Researcher: The target is a nucleotidyltransferase family protein from Acidimicrobiaceae, with this sequence: MKTVREEIEQNRASIDALVHKHRGISASLFGSVARGEETANSDIDFLVEFEKGSSLFDLLHLQDDLQILLGRNVDVVSVGGLKKRDDHIRLEAVSL

The starting design is a 93-residue minibinder: NKRQSPKELGKNFKDKMYNLEPKEQDEYSLDNLREIYKATHGKSAKEIPPRYVLAAYLVILEIQEKSKNPEILKLAKKLKKKVEELIKELEAQ

The two are predicted to dock like this:
């Protein structure tokens, strides 16, 4: 049985392609998967830097496509939307 | 973690707007409004995922609250009318 982290690594190239398709520059994991605390039902949390000229809808399309690819609930958060109170996300993030 | 709710999406959009310089805020607003137009123009509610319609509405509301640019406000008002029609269609289903 693959871990969530192993499934993500197996799909690295496809994840990268979807990130770029939707105007993403880079992606990181955060949340329970990044901390190694995920369960079989855990969502996958991605932190994504988007190009200038992107919109919220690039984020929504990426989220939907990643859910189809990975067969799990996915949340996408943009780097541009982080506040100082979100420093824990920055600190725990693991680059893909 | 739970799938991102419309409230959480609205918060992330709002926080991104606040992080941008005023000129960049106008550009980001226009990028979003153009995308909303593309997603909704000539379509009925059953052709658009409900959460996209709600996200469009929240984006428009935030743009109306933050923007001081008359051209952006004019476009937002026009698109709000279309999005509200789509919401009514969803409520009727």
């Amino acid at each position: 049985m693959k871990t969530v982290r192993e499934e993500i690594e197996q799909n690295r190239a496809s994840i990268d392609a979807l990130v770029h398709k939707h105007r993403g520059i880079s992606a990181s994991l955060f949340g329970s998967v990044a901390r190694g605390e995920e369960t079989a039902n855990s969502d996958i949390d991605f932190l994504v830097e988007f190009e200038k000229g992107s919109s919220l809808f690039d984020l929504l399309h990426l989220q939907d496509d990643l859910q189809i690819l990975l067969g799990r609930n996915v949340d996408v958060v943009s780097v541009g939307g982080l506040k100082k109170r979100d420093d824990h996300i920055r600190l725990e993030a693991v680059s893909l | 973690n739970k799938r991102q709710s419309p409230k959480e999406l609205g918060k992330n959009f709002k926080d991104k707007m606040y992080n941008l310089e005023p000129k960049e805020q106008d550009e980001y607003s226009l990028d979003n409004l153009r995308e909303i137009y593309k997603a909704t123009h000539g379509k009925s509610a059953k052709e658009i995922p409900p959460r996209y319609v709600l996200a469009a509405y929240l984006v428009i509301l935030e743009i109306q609250e933050k923007s001081k640019n008359p051209e952006i406000l004019k476009l937002a008002k026009k698109l709000k009318k279309k999005v509200e029609e789509l919401i009514k269609e969803l409520e009727a289903q």

How does it sit on the target?

Modeller: All the structures and binding outcomes here are computed predictions, with nothing measured. The binder's first helix runs from target Leu56 and Leu60 to the stretch from Gly80 to Lys83. Its second helix follows the target loop from Lys52 to Ser55 and covers Phe57. Its third meets target Leu60, His61 and Asp64, while its N-terminal loop reaches the target strand at Asp75 and Val76.

Researcher: Binder Asp31, in the second helix, rests against target Gly53. What does D31Y do to binding?

Modeller: It weakens predicted binding. The mutant has no reliable placement on the target, perhaps because a tyrosine ring is hard to accommodate so close to the loop's backbone.

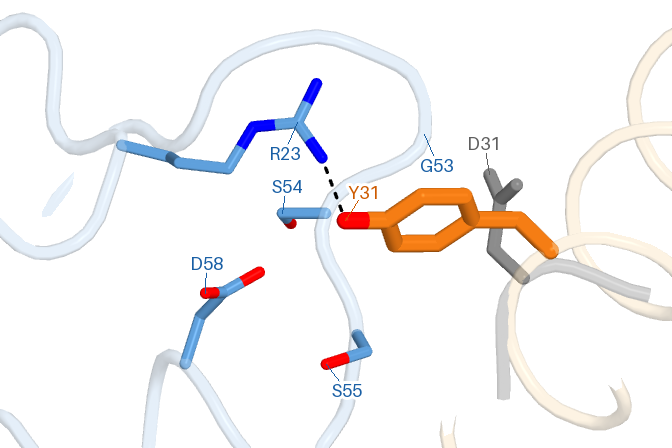
D31Y near target Gly53, Ser54 and Ser55, with the old side chain in gray, the new one in orange and target residues in blue. Only one of the repeated predictions is pictured each time, with dashes for its possible hydrogen bonds; the text counts only contacts that most of the models share.

Researcher: Binder Asn19, in the first helix, hydrogen-bonds to the backbone of target Gly80 and Leu82. Would N19Y be preferred over the running best?

Modeller: No, the starting design is predicted to bind better. No convincing complex emerges with tyrosine, which probably cannot reproduce the backbone bonds of a small amide.

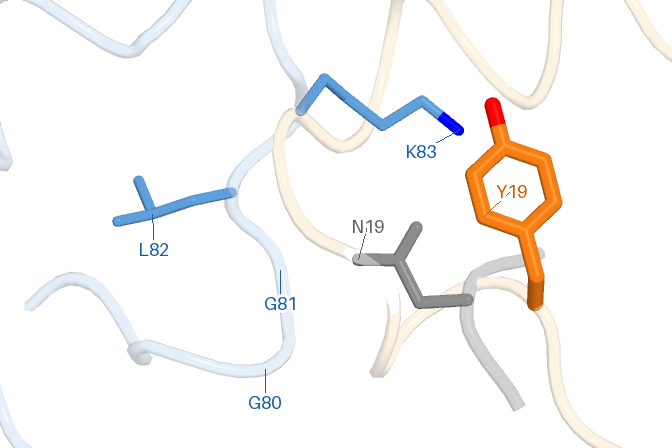
N19Y laid onto the earlier design's pose, beside target Gly80, Gly81 and Leu82.

Researcher: Asn1, at the tip of the binder's N-terminal loop, only grazes target Asp43. Does N1M raise, lower or preserve binding?

Modeller: It preserves predicted binding, so the starting design stays. Methionine lies against target Asn73, while binder Gln4 loses its hydrogen bond to the backbone of target Val76. The gain and loss may cancel.

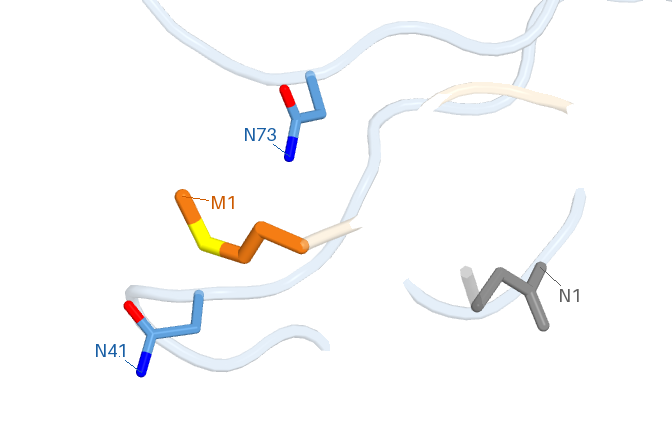
N1M near target Asn41 and Asn73, with the old binder laid onto the new pose.

Researcher: Binder Ala55, in the third helix, just reaches target Leu60. What does A55W do?

Modeller: It weakens modelled binding and leaves the binder's position uncertain. Although this part of the target is hydrophobic, there is probably too little room for an indole ring.

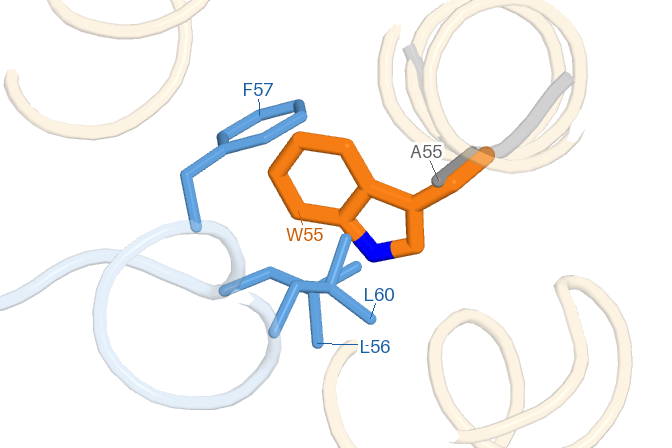
A55W laid onto the earlier design's pose, with target Leu56, Phe57 and Leu60.

Researcher: Back to binder Asp31, against target Gly53. Would D31N be preferred over the running best?

Modeller: Yes, it is predicted to bind better, and it becomes the running best. Asn31 keeps that contact and hydrogen-bonds to the backbone of target Lys52, Gly53 and Ser54. The likely reason is that an amide can donate hydrogen bonds to backbone carbonyls, which a carboxylate cannot. Elsewhere, binder Lys2 settles against target Asp43, and binder Arg3 trades its salt bridge with target Asp64 for contact with Gln67.

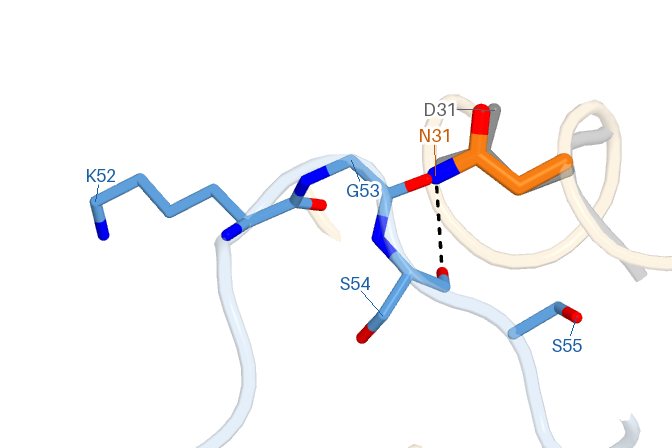
D31N beside target Lys52, Gly53, Ser54 and Ser55.

Researcher: In that design, Lys16 of the binder's first helix brushes target Phe50, Ser54, Ser78, Gly80 and Gly81. Does K16Q raise, lower or preserve binding?

Modeller: Predicted binding is preserved, and the mutation is not kept. Glutamine hydrogen-bonds to target Ser78 and rests on Gly81, while binder Arg3 loses contact with target Gln67. The new contacts bring no evident net benefit.

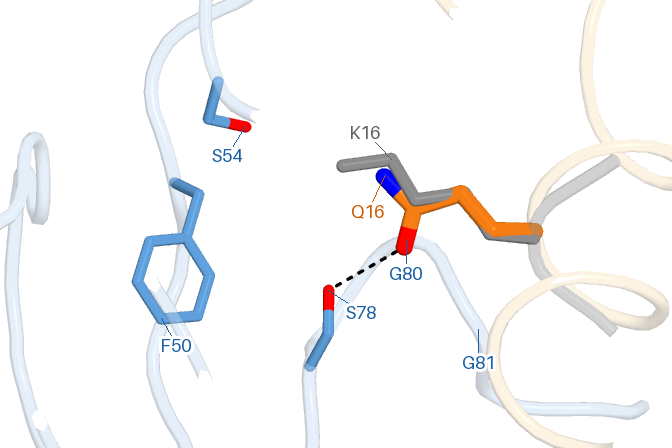
K16Q among target Phe50, Ser54, Ser78, Gly80 and Gly81.

Researcher: Binder Asn31 now bonds to the target backbone from Lys52 to Ser54. What does N31R do to binding?

Modeller: It weakens it in the prediction. Arginine still bonds to target Gly53 and Ser54 and adds contact with Ser55, but the bond to Lys52 goes, and binder Tyr28 loses its own contact with target Ser55. The shorter amide seems to fit this loop better.

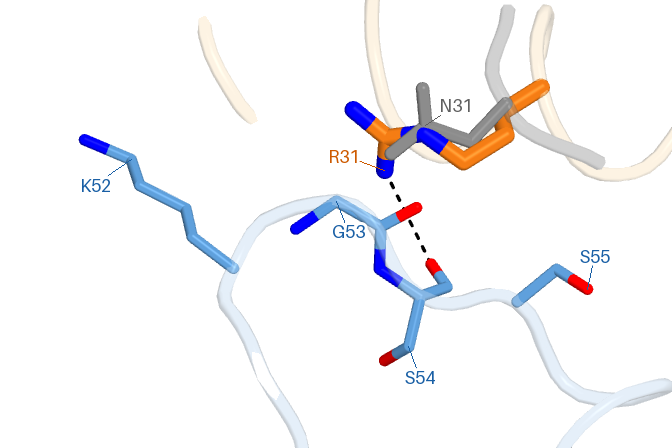
N31R alongside the target loop from Lys52 to Ser55.

Researcher: Its neighbour, binder Asn32, lies against target Ser55 and hydrogen-bonds to the backbone of Leu56. Would N32V be preferred?

Modeller: No, the running best is expected to bind far better. The mutant finds no dependable binding position. Valine's side chain cannot form hydrogen bonds, so the mutation probably removes an anchor.

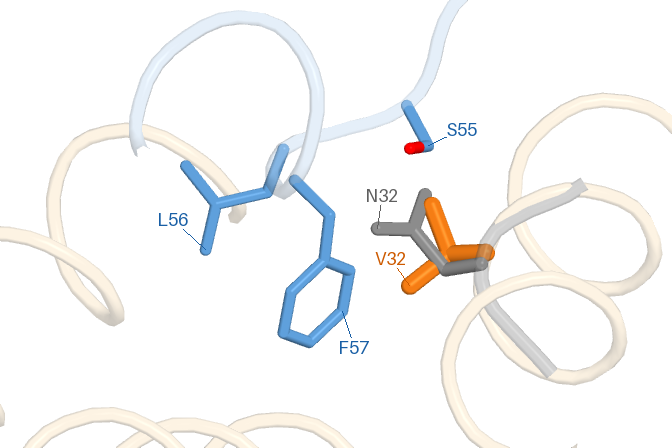
N32V laid onto the earlier design's pose, by target Ser55, Leu56 and Phe57.

Researcher: Binder Asp15, in the first helix, contacts target Gly81 and forms a salt bridge with Lys83. Does D15Q raise, lower or preserve binding?

Modeller: It preserves computed binding, so Asp15 stays. Glutamine touches both target residues without the salt bridge, and the binder's N-terminal loop loses some contact. In possible compensation, binder Tyr28 bonds to the backbone of target Leu56, and binder Lys11 is no longer near the like charge of target Arg85.

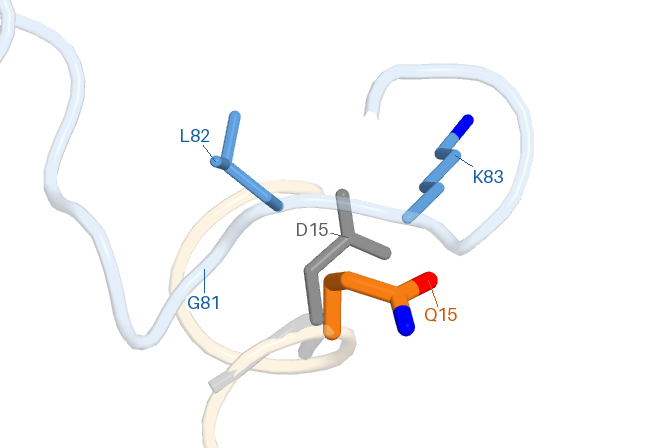
D15Q next to target Gly81, Leu82 and Lys83.

Researcher: Return to binder Asn19 and its bonds to the backbone of target Gly80 and Leu82. What does N19R do?

Modeller: It greatly weakens predicted binding, with no trustworthy arrangement of the complex. Arginine can donate hydrogen bonds, but it is probably too long for these, and it brings positive charge near target Lys83.

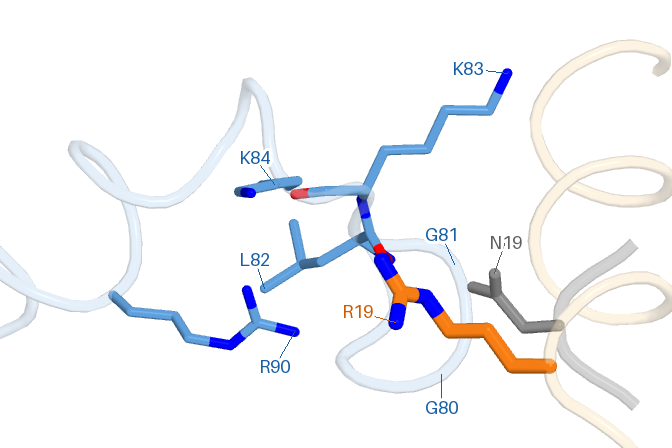
N19R with target Gly80, Leu82, Lys83, Lys84 and Arg90.

Researcher: Binder Tyr52, in the third helix, lies across target Leu60, His61 and Asp64, hydrogen-bonding to the aspartate. Would Y52R be preferred over the running best?

Modeller: No, the running best binds far better in the prediction, and the mutant's placement is unresolved. Arginine could in principle pair with target Asp64, but that apparently cannot replace an aromatic ring covering the helix surface.

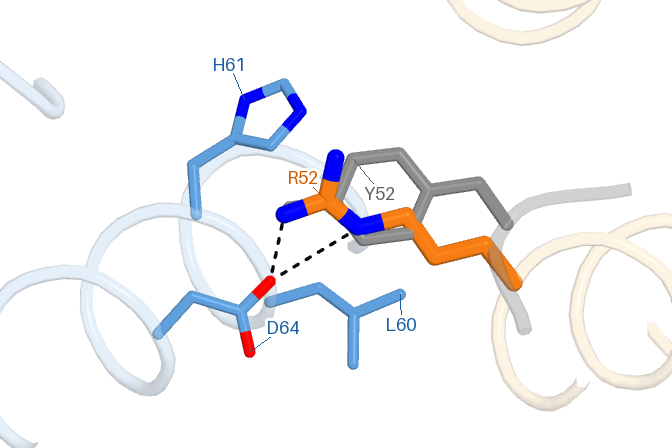
Y52R facing target Leu60, His61 and Asp64.

Researcher: Binder Glu24, in the second helix, makes only glancing contact with target Lys52. Does E24W raise, lower or preserve binding?

Modeller: It sharply lowers predicted binding, and no well-defined complex results. So faint a contact does not explain the loss, though removing negative charge near a lysine or adding bulk might contribute.

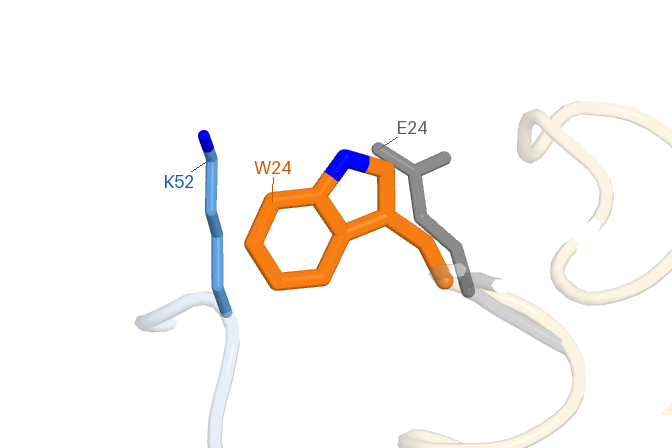
E24W near target Lys52.

Researcher: Binder Arg51, in the third helix, forms a salt bridge with target Asp64. What does R51Q do to binding?

Modeller: It weakens modelled binding. Glutamine only skims target Leu60 and Asp64. Binder Gln4 gains contact with target Gln63, but binder Lys2 and Arg3 lose contacts. The missing charge pair is the likeliest cause.

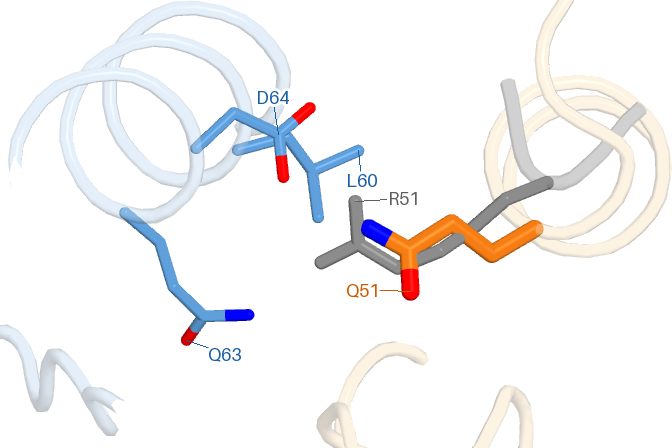
R51Q opposite target Leu60, Gln63 and Asp64.

Researcher: Take binder Asn32 again, which touches target Ser55 and bonds to the backbone of Leu56. Would N32I be preferred?

Modeller: No, the running best is predicted to bind far better. As with valine, the binder cannot be placed with confidence. Both side chains are nonpolar and branch close to the backbone, so lost hydrogen bonding and awkward shape could each matter.

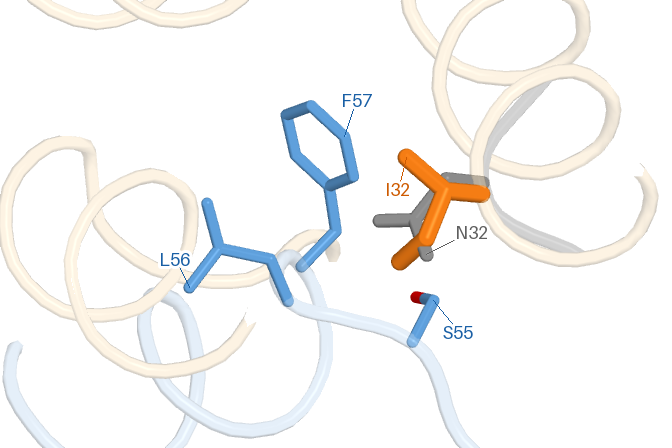
N32I laid onto the earlier design's pose, with target Ser55, Leu56 and Phe57.

Researcher: Binder Asn12, in the first helix, lightly touches target Leu56. Does N12Q raise, lower or preserve binding?

Modeller: It greatly raises predicted binding, and joins D31N in the running best. Gln12 hydrogen-bonds to the backbone of target Val76 and Ser78. One extra methylene apparently lets the same amide reach the strand, outweighing the contact that binder Arg3 loses with target Gln67.

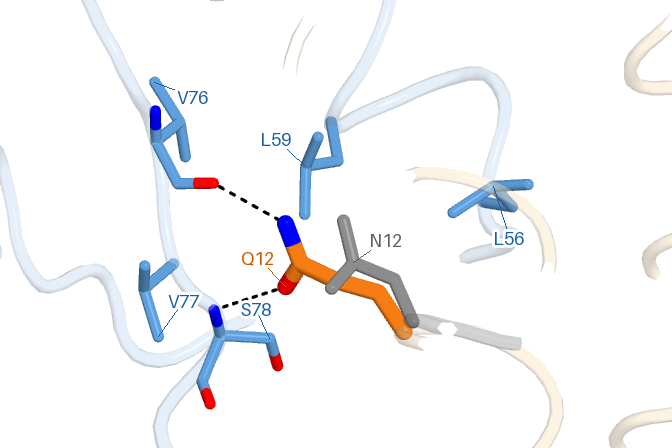
N12Q with target Leu56, Leu59, Val76, Val77 and Ser78.

Researcher: Next to it, binder Phe13 has only marginal contact with target Leu56 in this design. What does F13I do?

Modeller: It weakens expected binding. Isoleucine does sit against target Leu56, but binder Leu9 shifts from target Leu60 to Leu56 as well. The aromatic ring may help arrange its neighbours so that both target leucines are covered.

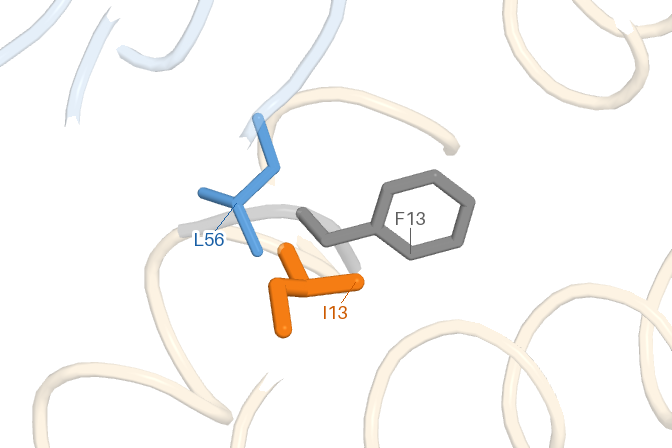
F13I beside target Leu56.

Researcher: Binder Asn19 still bonds to the backbone of target Gly80 and Leu82. Would N19Q be preferred over the running best?

Modeller: No, the running best is computed to bind far better. Glutamine keeps the bond to target Leu82 but loses the one to Gly80, and a new contact between binder Asn1 and target Asn73 does not make up for it. Together with tyrosine and arginine, this suggests that the site needs asparagine's short reach.

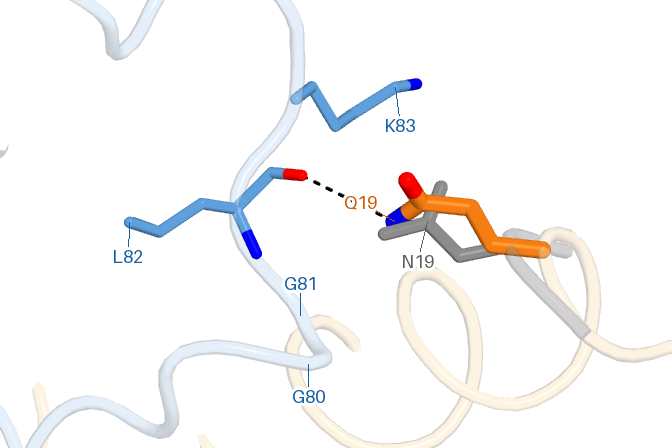
N19Q alongside target Gly80, Gly81, Leu82 and Lys83.

Researcher: Binder Tyr18, also in the first helix, has no consistent contact with the target. Does Y18D raise, lower or preserve binding?

Modeller: It raises predicted binding and is carried forward. Asp18 forms a salt bridge with target Lys83, and binder Asp15 gains one with target Arg85. A second carboxylate probably lets the helix engage both positive charges on that loop.

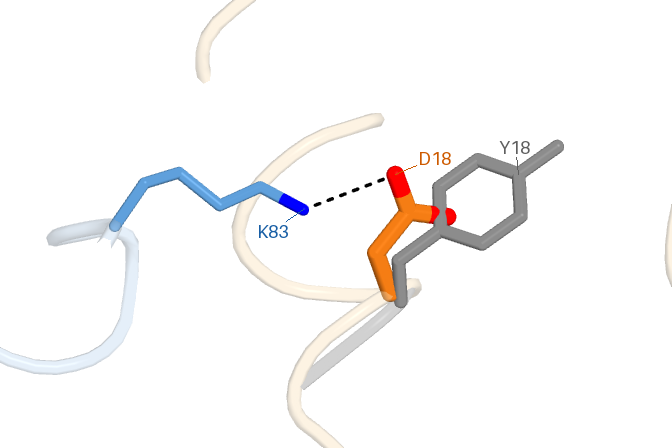
Y18D near target Lys83.

Researcher: Which design is best overall?

Modeller: The one carrying N12Q/Y18D/D31N. It is predicted to bind far better than the starting design, with a confidently modelled interface. Its sequence is: NKRQSPKELGKQFKDKMDNLEPKEQDEYSLNNLREIYKATHGKSAKEIPPRYVLAAYLVILEIQEKSKNPEILKLAKKLKKKVEELIKELEAQ

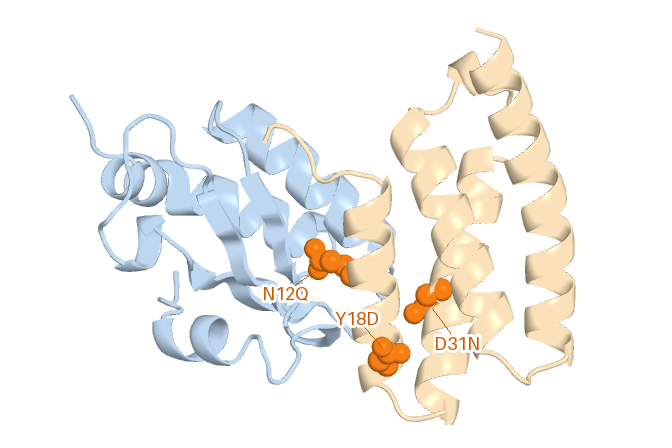
The whole final complex, with the target in pale blue, the binder in pale orange and the side chains of N12Q/Y18D/D31N as orange spheres.

Researcher: So what does this target want from a binder?

Modeller: Above all, the predictions favor amides of matching length facing the target's exposed backbone. Binder Gln12 reaches target Val76 and Ser78, binder Asn19 spans target Gly80 and Leu82, binder Asn31 holds target Lys52 to Ser54, and binder Asn32 bonds to target Leu56. Asparagine and glutamine are not interchangeable: the lengthening that helps greatly at binder position 12 costs heavily at 19.

They also favor aromatic rings at binder Phe13 and Tyr52, which join Leu9 and Ile36 in covering the target's hydrophobic patch of Leu56, Phe57 and Leu60. Around it they favor complementary charges, with binder Arg51 against target Asp64 and binder Asp18 against target Lys83. Binder positions 1, 15 and 16 each tolerate the one mutation tried, though that result for Asp15 comes from a design without Asp18.

The predictions argue against bulky replacements at binder positions 19, 24, 31 and 55, against branched nonpolar residues at 32, and against giving up the charge at 51 or the rings at 13 and 52.